Student: The target is a chalcone isomerase domain-containing protein from Rhodocyclales.

Target sequence: MSIISSSAVHKALSAFALLLAVTFAGASTWQTPDLLGGRDAGWRMVGEGQMRWLGFRIYDASLWATDDAAPTDGAFALEIRYHRDIASTRLVDTSLDEMRRLGVAEESRIEAWRDDLEAAFPDVVSGDVIVGVREADGSAVFYHRGERTVRIEDADFADAFFAIWLDERTREPGLREALLGRGDDG

Starting antibody Fv, numbered sequentially along each chain: VH: QVQLVQSGAEVKKPGSSVKVSCKASGGDFKDSYISWVRQAPGQGLEWMGGIFQWILNRNYAQKFQGRVTITADESTSTAYMELSSLRSEDTAVYYCARTEAIEDDDDDEDVTIIVIWGQGTTVTVSS VL: QSALTQPASVSASPGQSITISCTGTSSDIGDYYQMSWYQQHPGKAPKLLIFDVNKRPSGVSHRFSGSKSGNTASLTISGLQAEDEADYYCSSITDDDTFVFGTGTKVTVL

Predicted structure:
């Protein structure tokens, strides 16, 4: 009789599932190409990095573009995978504070963007993904878990928002270099 | 300079609660990590939990889950630790500690960490 | 919860160098990027000596240095002085974002 007991079969499947989970947990996949028409639509990763603060891993990020030579001159996308729970109000307030620090516009203009940021950013939990796309026409489009949250047809907003990561005066210069594909010097 | 001033010593009965405050001056309170560490007489340092308001993160050591609550008030730059269902073995000095990252002034690529400790709050639990 | 193990005590004469070990499992030390060391004199709050394995905050003597190899972090105190007599603790963040302190080492200057 070659039949294995149901107990032994169950244990073998559980061990196999754990091995597969460990394998997949060690390799992250980005949503941006599938979300925006795939690699055949010309989307390529420019770079990726990790934001850490006070020893905590906050999020992983990647920059995608359709123009390798000047990735920020055309359409580009920033994908963020959060490792933390962050309230929408904190995401919005932090974004506004960084825009103020960078001096991207007058205070009244920056504060007026609060409603746009509130529309773009829900509460996030660990594992959540937000993709921000700067379209060729200068609009900013946001996705949460692969679903569009808002389209903001304001090029000044889009430039100000992505400046948080991409401006030379960013609070995170190491992350900026990694996103631009320059972090390893190698 | 960042300084942390904690509330004064407390004498408590078993079964009651204590709430210790930790007021920060200087620095950017919302961007810092506040942790609570206790030390029983003659014992080592024991991390209880911490709060990082920027990321809405509150983590507690498993030993204290369900008894400890850590909160913060940005408007007063004050963190709080409340420990409930006190026992005699909770007699200890309770410290708050504030961790900050400081950018190097010359090129913004180097980040230095500093940790500022409060003076400690003695909590005595006796019948 | 993981533990970081330190020797209970270390002693040496003034001018000598000592090394305090701090040993954990591979998940505690091998992946850690923020090993810290604290000095505590009797009746005082701890003081940060070393962060990020081997970096010194401003105002900490260069006689203190840190290193890591495998699952062991080390604090070295060179040119031992009387004021170095204190308790010393390593600390790190674990994979689940909790903190852990080492068991502590009492340094005695003979």
């Amino acid at each position: 009789m070659s039949i294995i007991s149901s107990s032994a079969v169950h244990k073998a499947l559980s061990a196999f599932a754990l091995l597969l989970a460990v394998t997949f947990a060690g390799a992250s996949t980005w949503q941006t190409p599938d979300l925006l028409g795939g690699r055949d639509a010309g989307w390529r990763m420019v770079g990726e990095g990790q934001m850490r603060w006070l020893g905590f891993r906050i999020y992983d990020a990647s920059l995608w573009a359709t123009d390798d030579a000047a990735p920020t001159d055309g359409a580009f996308a920033l994908e963020i995978r959060y490792h933390r729970d962050i309230a929408s109000t904190r995401l919005v307030d932090t974004s506004l504070d960084e825009m103020r620090r960078l001096g991207v516009a007058e205070e009244s203009r920056i504060e007026a963007w609060r409603d746009d940021l509130e529309a773009a950013f829900p509460d996030v939990v660990s594992g959540d993904v937000i993709v921000g796309v700067r379209e060729a026409d200068g609009s900013a489009v946001f996705y949460h878990r692969g679903e569009r949250t808002v389209r903001i047809e304001d090029a000044d907003f889009a430039d100000a928002f992505f400046a948080i990561w991409l401006d030379e005066r960013t609070r995170e210069p190491g992350l900026r270099e990694a996103l631009l594909g320059r972090g390893d010097d190698g | 300079q960042v300084q942390l001033v904690q509330s004064g010593a407390e004498v408590k009965k078993p079964g009651s609660s204590v709430k210790v405050s930790c007021k920060a001056s200087g620095g950017d309170f919302k961007d810092s990590y506040i942790s609570w560490v206790r030390q029983a007489p003659g014992q080592g340092l024991e991390w209880m939990g911490g709060i990082f308001q920027w990321i809405l993160n509150r983590n507690y050591a498993q030993k204290f889950q369900g008894r400890v609550t850590i909160t913060a008030d940005e408007s007063t730059s004050t963190a709080y630790m409340e420990l409930s269902s006190l026992r005699s073995e909770d007699t200890a000095v309770y410290y708050c500690a504030r961790t900050e990252a400081i950018e190097d002034d010359d090129d913004d690529e180097d980040v230095t960490i500093i940790v500022i400790w409060g003076q400690g709050t003695t909590v005595t639990v006796s019948s | 919860q993981s533990a970081l193990t330190q020797p209970a005590s270390v002693s040496a004469s003034p001018g000598q160098s000592i090394t305090i070990s701090c040993t954990g499992t591979s998940s505690d030390i091998g992946d850690y990027y923020q090993m810290s060391w604290y000095q505590q004199h009797p009746g005082k709050a701890p003081k940060l000596l070393i962060f990020d394995v081997n970096k010194r905050p401003s105002g900490v003597s260069h006689r203190f240095s840190g290193s890591k190899s495998g699952n062991t972090a080390s604090l070295t105190i060179s040119g031992l002085q009387a004021e170095d007599e204190a308790d010393y603790y390593c600390s790190s963040i674990t994979d689940d974002d909790t903190f852990v302190f080492g068991t502590g080492t009492k340094v005695t200057v003979l």

Tutor: All structures and binding outcomes here are computational estimates, and none has been measured.

Student: What happens with VH K30R+I55V and VL Y33W? VH Lys30 pairs with target Asp97, VH Ile55 touches target Ile58, Arg84 and Ile86, and VL Tyr33 hydrogen-bonds to target Arg52.

Tutor: Predicted affinity holds steady, so the starting design stays. The Asp97, Ile58 and Arg52 contacts go, but VH Asp31 gains a salt bridge to target Arg90, perhaps compensating.

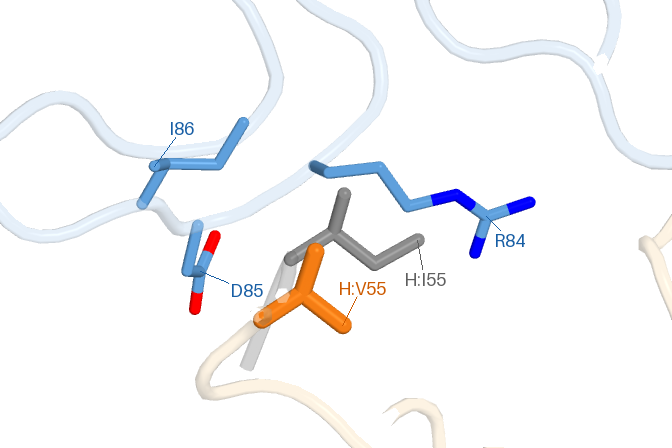
VH I55V near target Arg84, Asp85 and Ile86, with the old side chain gray, the new one orange and the target blue. Here and below, any dashes link polar atoms that lie close in one sampled model; only those that persist from model to model count as bonds in the text.

Student: And VH Y33R+I55V+L56Y? VH Tyr33 rests on target Phe56, while VH Ile55 and Leu56 flank target Ile86.

Tutor: This candidate ranks lower, with no reliable binding geometry. Arginine may be a poor substitute for a ring against Phe56, though its effect is not isolated.

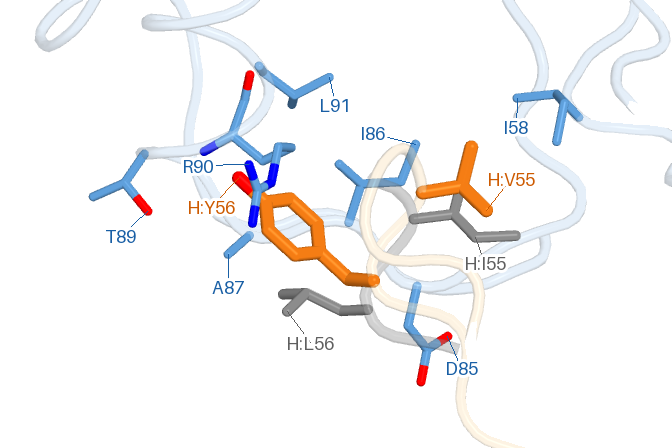
VH I55V+L56Y near target Ile58, Ile86 and Ala87.

Student: What about VH F52E+I55R+L56R? VH Phe52 contacts target Trp53, Leu54 and Phe56, and the other two meet target Ile86.

Tutor: Predicted affinity falls sharply, and the placement is uncertain. Three hydrophobic contact residues become charged, and burying charges is probably costly.

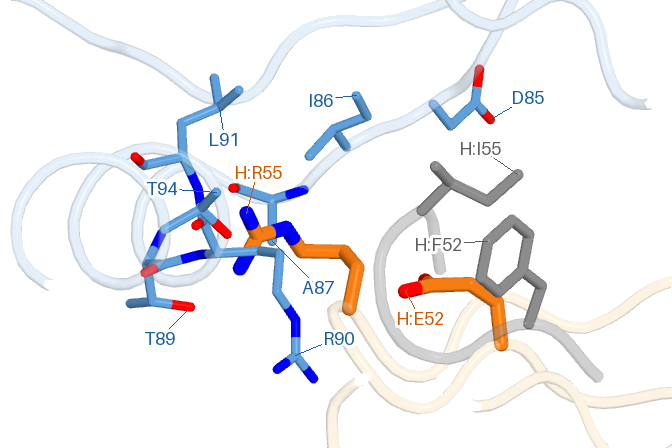
VH F52E+I55R with target Ile86, Arg90 and Thr94.

Student: How does VH S32K+N57K+T99V fare? VH Ser32 and Thr99 graze target Leu54, and VH Asn57 grazes target Arg84.

Tutor: It ranks far lower, without a dependable model of the complex. The lysines may crowd the interface or repel target arginines.

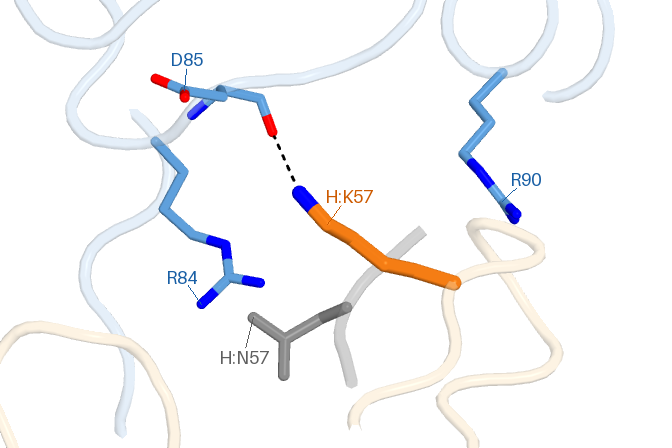
VH N57K with target Arg84, Asp85 and Arg90.

Student: What about VH F52L alone, at the ring touching target Trp53, Leu54 and Phe56?

Tutor: It is expected to enhance affinity and becomes the best design so far. Leucine keeps Trp53 and Phe56 and trades Leu54 for Arg84, while VL Asp95 and Asp97 reach target Arg57. A smaller hydrophobic side chain seems to let the antibody settle differently.

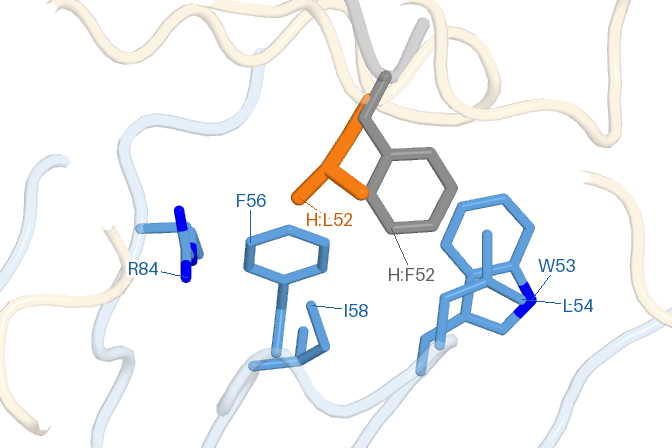
VH F52L among target Trp53, Leu54, Phe56 and Arg84.

Student: And VH W54I? That tryptophan now lies against target Met51, Trp53, Ile58 and Thr94.

Tutor: The ranking hardly moves, and the mutation is not kept. Isoleucine retains only Trp53 of those, but makes a backbone hydrogen bond to target Arg90. The large ring appears dispensable.

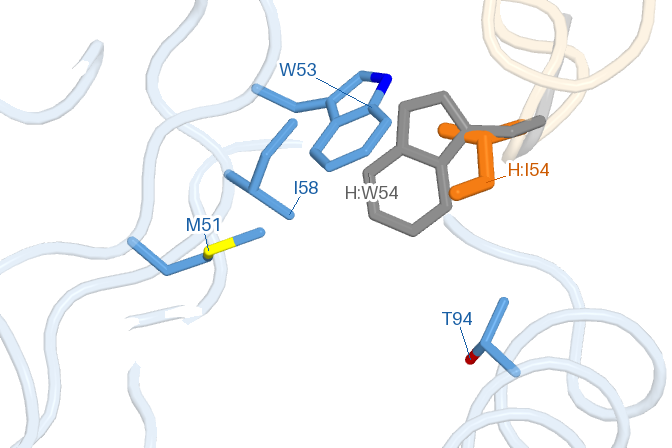
VH W54I near target Met51, Trp53, Ile58 and Thr94.

Student: What of VH D110H+T112S with VL I93L? Neither VH residue has a lasting target contact, and VL Ile93 touches target Gly55 and Phe56.

Tutor: Predicted affinity rises, and all three carry forward. VL Leu93 keeps Phe56 and VH Asp31 gains target Trp53, although VL Asp97 loses target Arg57. The mutated VH positions remain out of contact, so the cause is unclear.

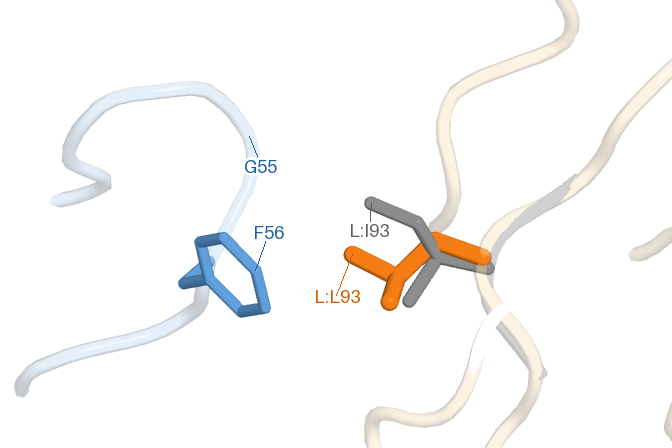
VL I93L beside target Gly55 and Phe56.

Student: Next is VH V111Y with VL D31W+D97W. Of these, only VL Asp97 engages the target, through a salt bridge to Arg84.

Tutor: The candidate ranks far below the best design so far, and its docking is unresolved. Tryptophan cannot supply that charge pair, and the added bulk may also interfere.

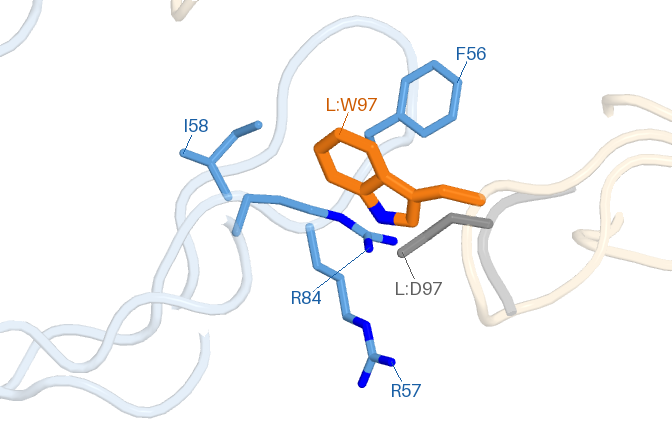
VL D97W with target Phe56, Arg57 and Arg84.

Student: And VH V111S, at a CDR-H3 valine with no stable target contact?

Tutor: Predicted affinity is essentially unchanged, so valine stays. Serine finds no partner either.

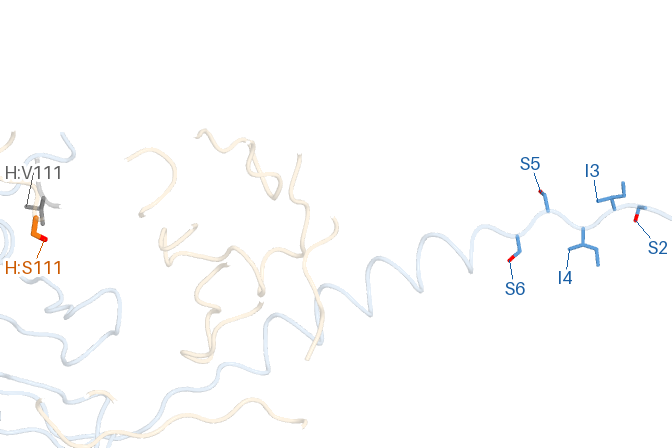
VH V111S with target residues Ser2 to Ser6.

Student: How about VH N57K with VL Y32L+Y33D? VH Asn57 hydrogen-bonds to target Arg84, VL Tyr32 touches target Leu13 and Ala17, and VL Tyr33 hydrogen-bonds to target Arg57.

Tutor: These mutations are expected to reduce affinity. All three positions lose their contacts, which probably explains the drop. Lysine is also an unlikely partner for Arg84.

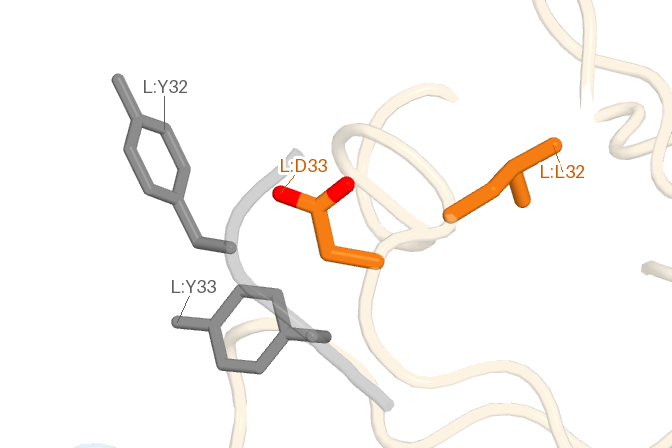
VL Y32L+Y33D, with no target residue close enough to draw.

Student: What about VH Y33F+V111A with VL D97E? VH Tyr33 contacts target Phe56, VH Val111 has no partner, and VL Asp97 pairs with target Arg84.

Tutor: It ranks lower. The antibody shifts, yet VH Phe33 still meets Phe56 and VL Glu97 keeps the salt bridge, so the contacts do not explain the loss.

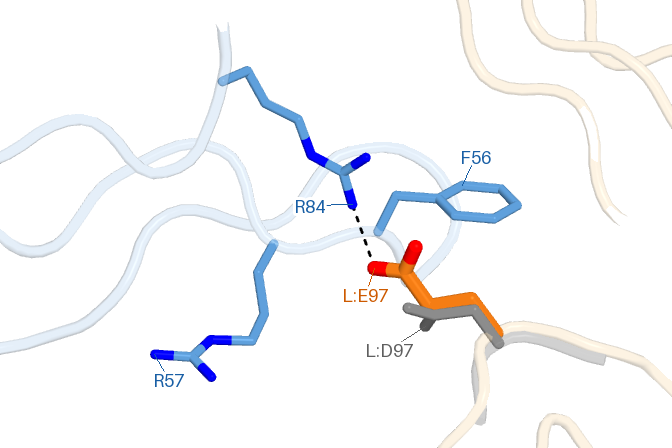
VL D97E near target Phe56, Arg57 and Arg84.

Student: And VH L52W+I55Q+S112L? VH Leu52 touches target Trp53 and Phe56, VH Ile55 touches target Arg84 and Ile86, and VH Ser112 is free.

Tutor: Predicted affinity falls. VH Trp52 trades Trp53 for Leu54, VH Gln55 only brushes target Asp85, and VH Trp54 loses hydrogen bonds to target Arg90 and Thr94. The larger ring may displace CDR-H2, though glutamine could contribute.

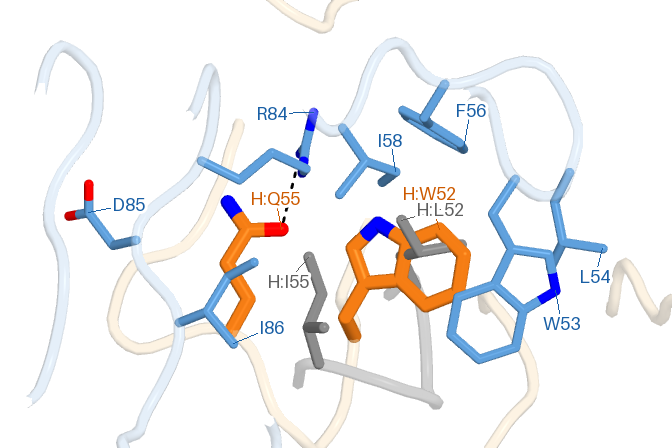
VH L52W+I55Q near target Trp53, Phe56, Asp85 and Ile86.

Student: What does VH A101P+V111Y with VL D31R do? VH Ala101 skims target Leu54, and the others lack partners.

Tutor: It ranks about level and is set aside. Proline nestles against target Trp53 and Leu54, apparently to little net benefit, while the other two stay unengaged.

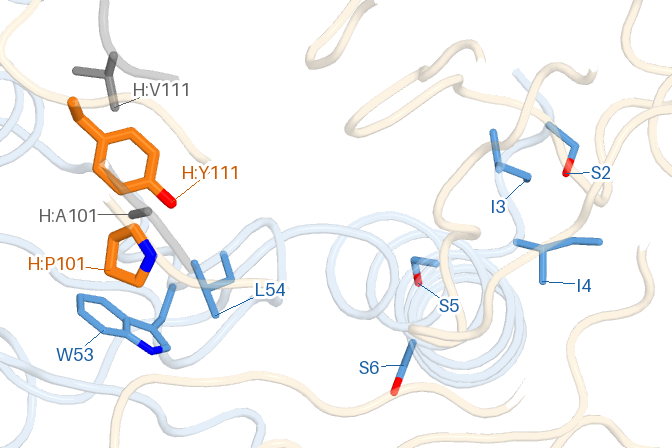
VH A101P+V111Y with target Trp53, Leu54 and Ser2 to Ser6.

Student: How about VH W54I+I55T with VL M35I? VH Trp54 contacts target Trp53, Ile58, Arg90 and Thr94, VH Ile55 meets target Arg84 and Ile86, and VL Met35 has no target contact.

Tutor: This ranks higher and becomes the best design so far. VH Ile54 keeps Trp53, Arg90 and Thr94, VH Thr55 touches Ile58 and Ile86, and VL Ile35 stays out of contact. VH Asp31 gains a salt bridge to target Arg171, and VH Gln53 a backbone hydrogen bond to Arg90. Smaller side chains may seat the loop better, but W54I alone was neutral earlier, so no single mutation earns the credit.

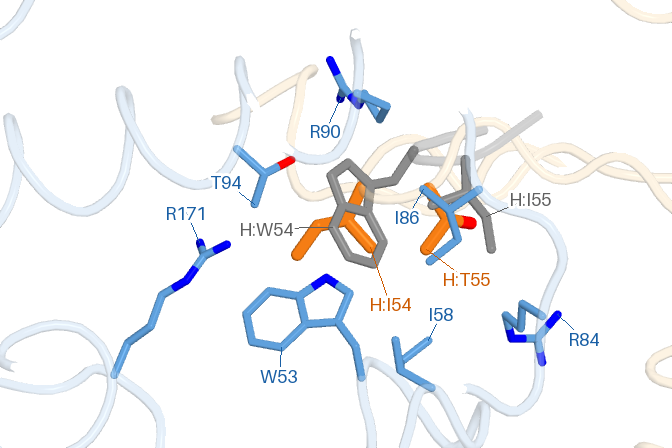
VH W54I+I55T among target Trp53, Ile58, Ile86, Arg90 and Thr94.

Student: And VH V111S in this background, where the valine still lacks a partner?

Tutor: Predicted affinity stays much the same, and valine is retained. Serine again makes no lasting contact, suggesting a tolerant position.

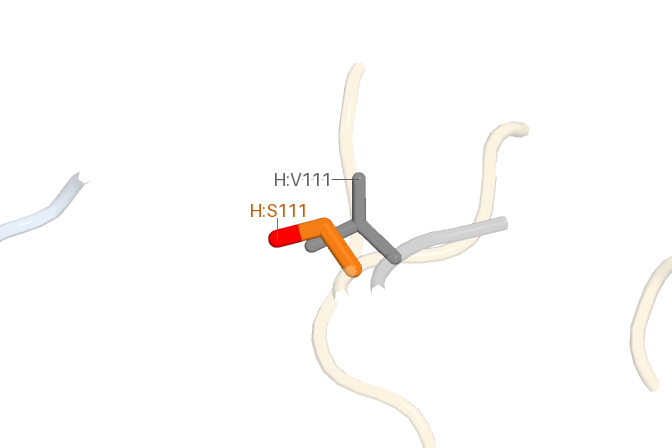
VH V111S, with no target residue near enough to show.

Student: What about VH K30R+Q53I with VL T94L? VH Lys30 pairs with target Asp97, VH Gln53 has its backbone bond to target Arg90, and VL Thr94 is unengaged.

Tutor: The combination is expected to reduce affinity. Both interactions survive, but VH Arg30 sits near the like-charged Arg90, and VH Asp31 loses target Trp53 and Arg171. Those changes may outweigh new contacts from VH Ser112 to target Leu54 and Phe56.

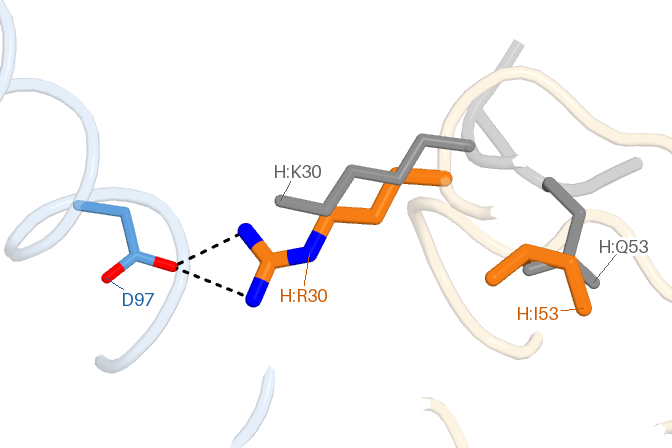
VH K30R+Q53I with target Asp97.

Student: Which design is best overall?

Tutor: The one carrying VH F52L+W54I+I55T+D110H+T112S and VL M35I+I93L. Its predicted affinity is far above the starting design's, and its interface is modelled with confidence.

Final sequences: VH: QVQLVQSGAEVKKPGSSVKVSCKASGGDFKDSYISWVRQAPGQGLEWMGGILQITLNRNYAQKFQGRVTITADESTSTAYMELSSLRSEDTAVYYCARTEAIEDDDDDEHVSIIVIWGQGTTVTVSS VL: QSALTQPASVSASPGQSITISCTGTSSDIGDYYQISWYQQHPGKAPKLLIFDVNKRPSGVSHRFSGSKSGNTASLTISGLQAEDEADYYCSSLTDDDTFVFGTGTKVTVL

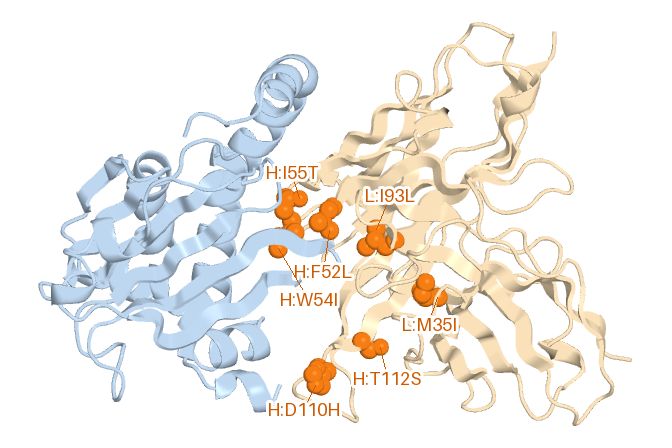
The final complex, with the target pale blue, the antibody pale orange and side chains that differ from the start as orange spheres.

Student: So what does this target want from a binder?

Tutor: The predictions favor hydrophobic cover for the target's Trp53 to Phe56 stretch. VH Tyr33 and Leu52 and VL Leu93 and Phe99 surround Phe56, while VH Ile54 and Ala101 meet Trp53. In CDR-H2 they favor modest size: leucine at VH 52 and, as part of a combination, isoleucine at 54 and threonine at 55, the latter against target Ile58 and Ile86.

Around that core they favor complementary charges: VH Asp31 with target Arg171, VH Glu74 with Arg90, VL Asp97 with Arg84, and VH Lys30 with the target's Asp97. VH Asn57 adds a hydrogen bond to the backbone of target Asp85.

The warnings come from combined mutations, so they are less certain. The predictions disfavor charge at the hydrophobic contacts, lysine at VH 57 near target Arg84, tryptophan at VH 52, and replacing VL Asp97.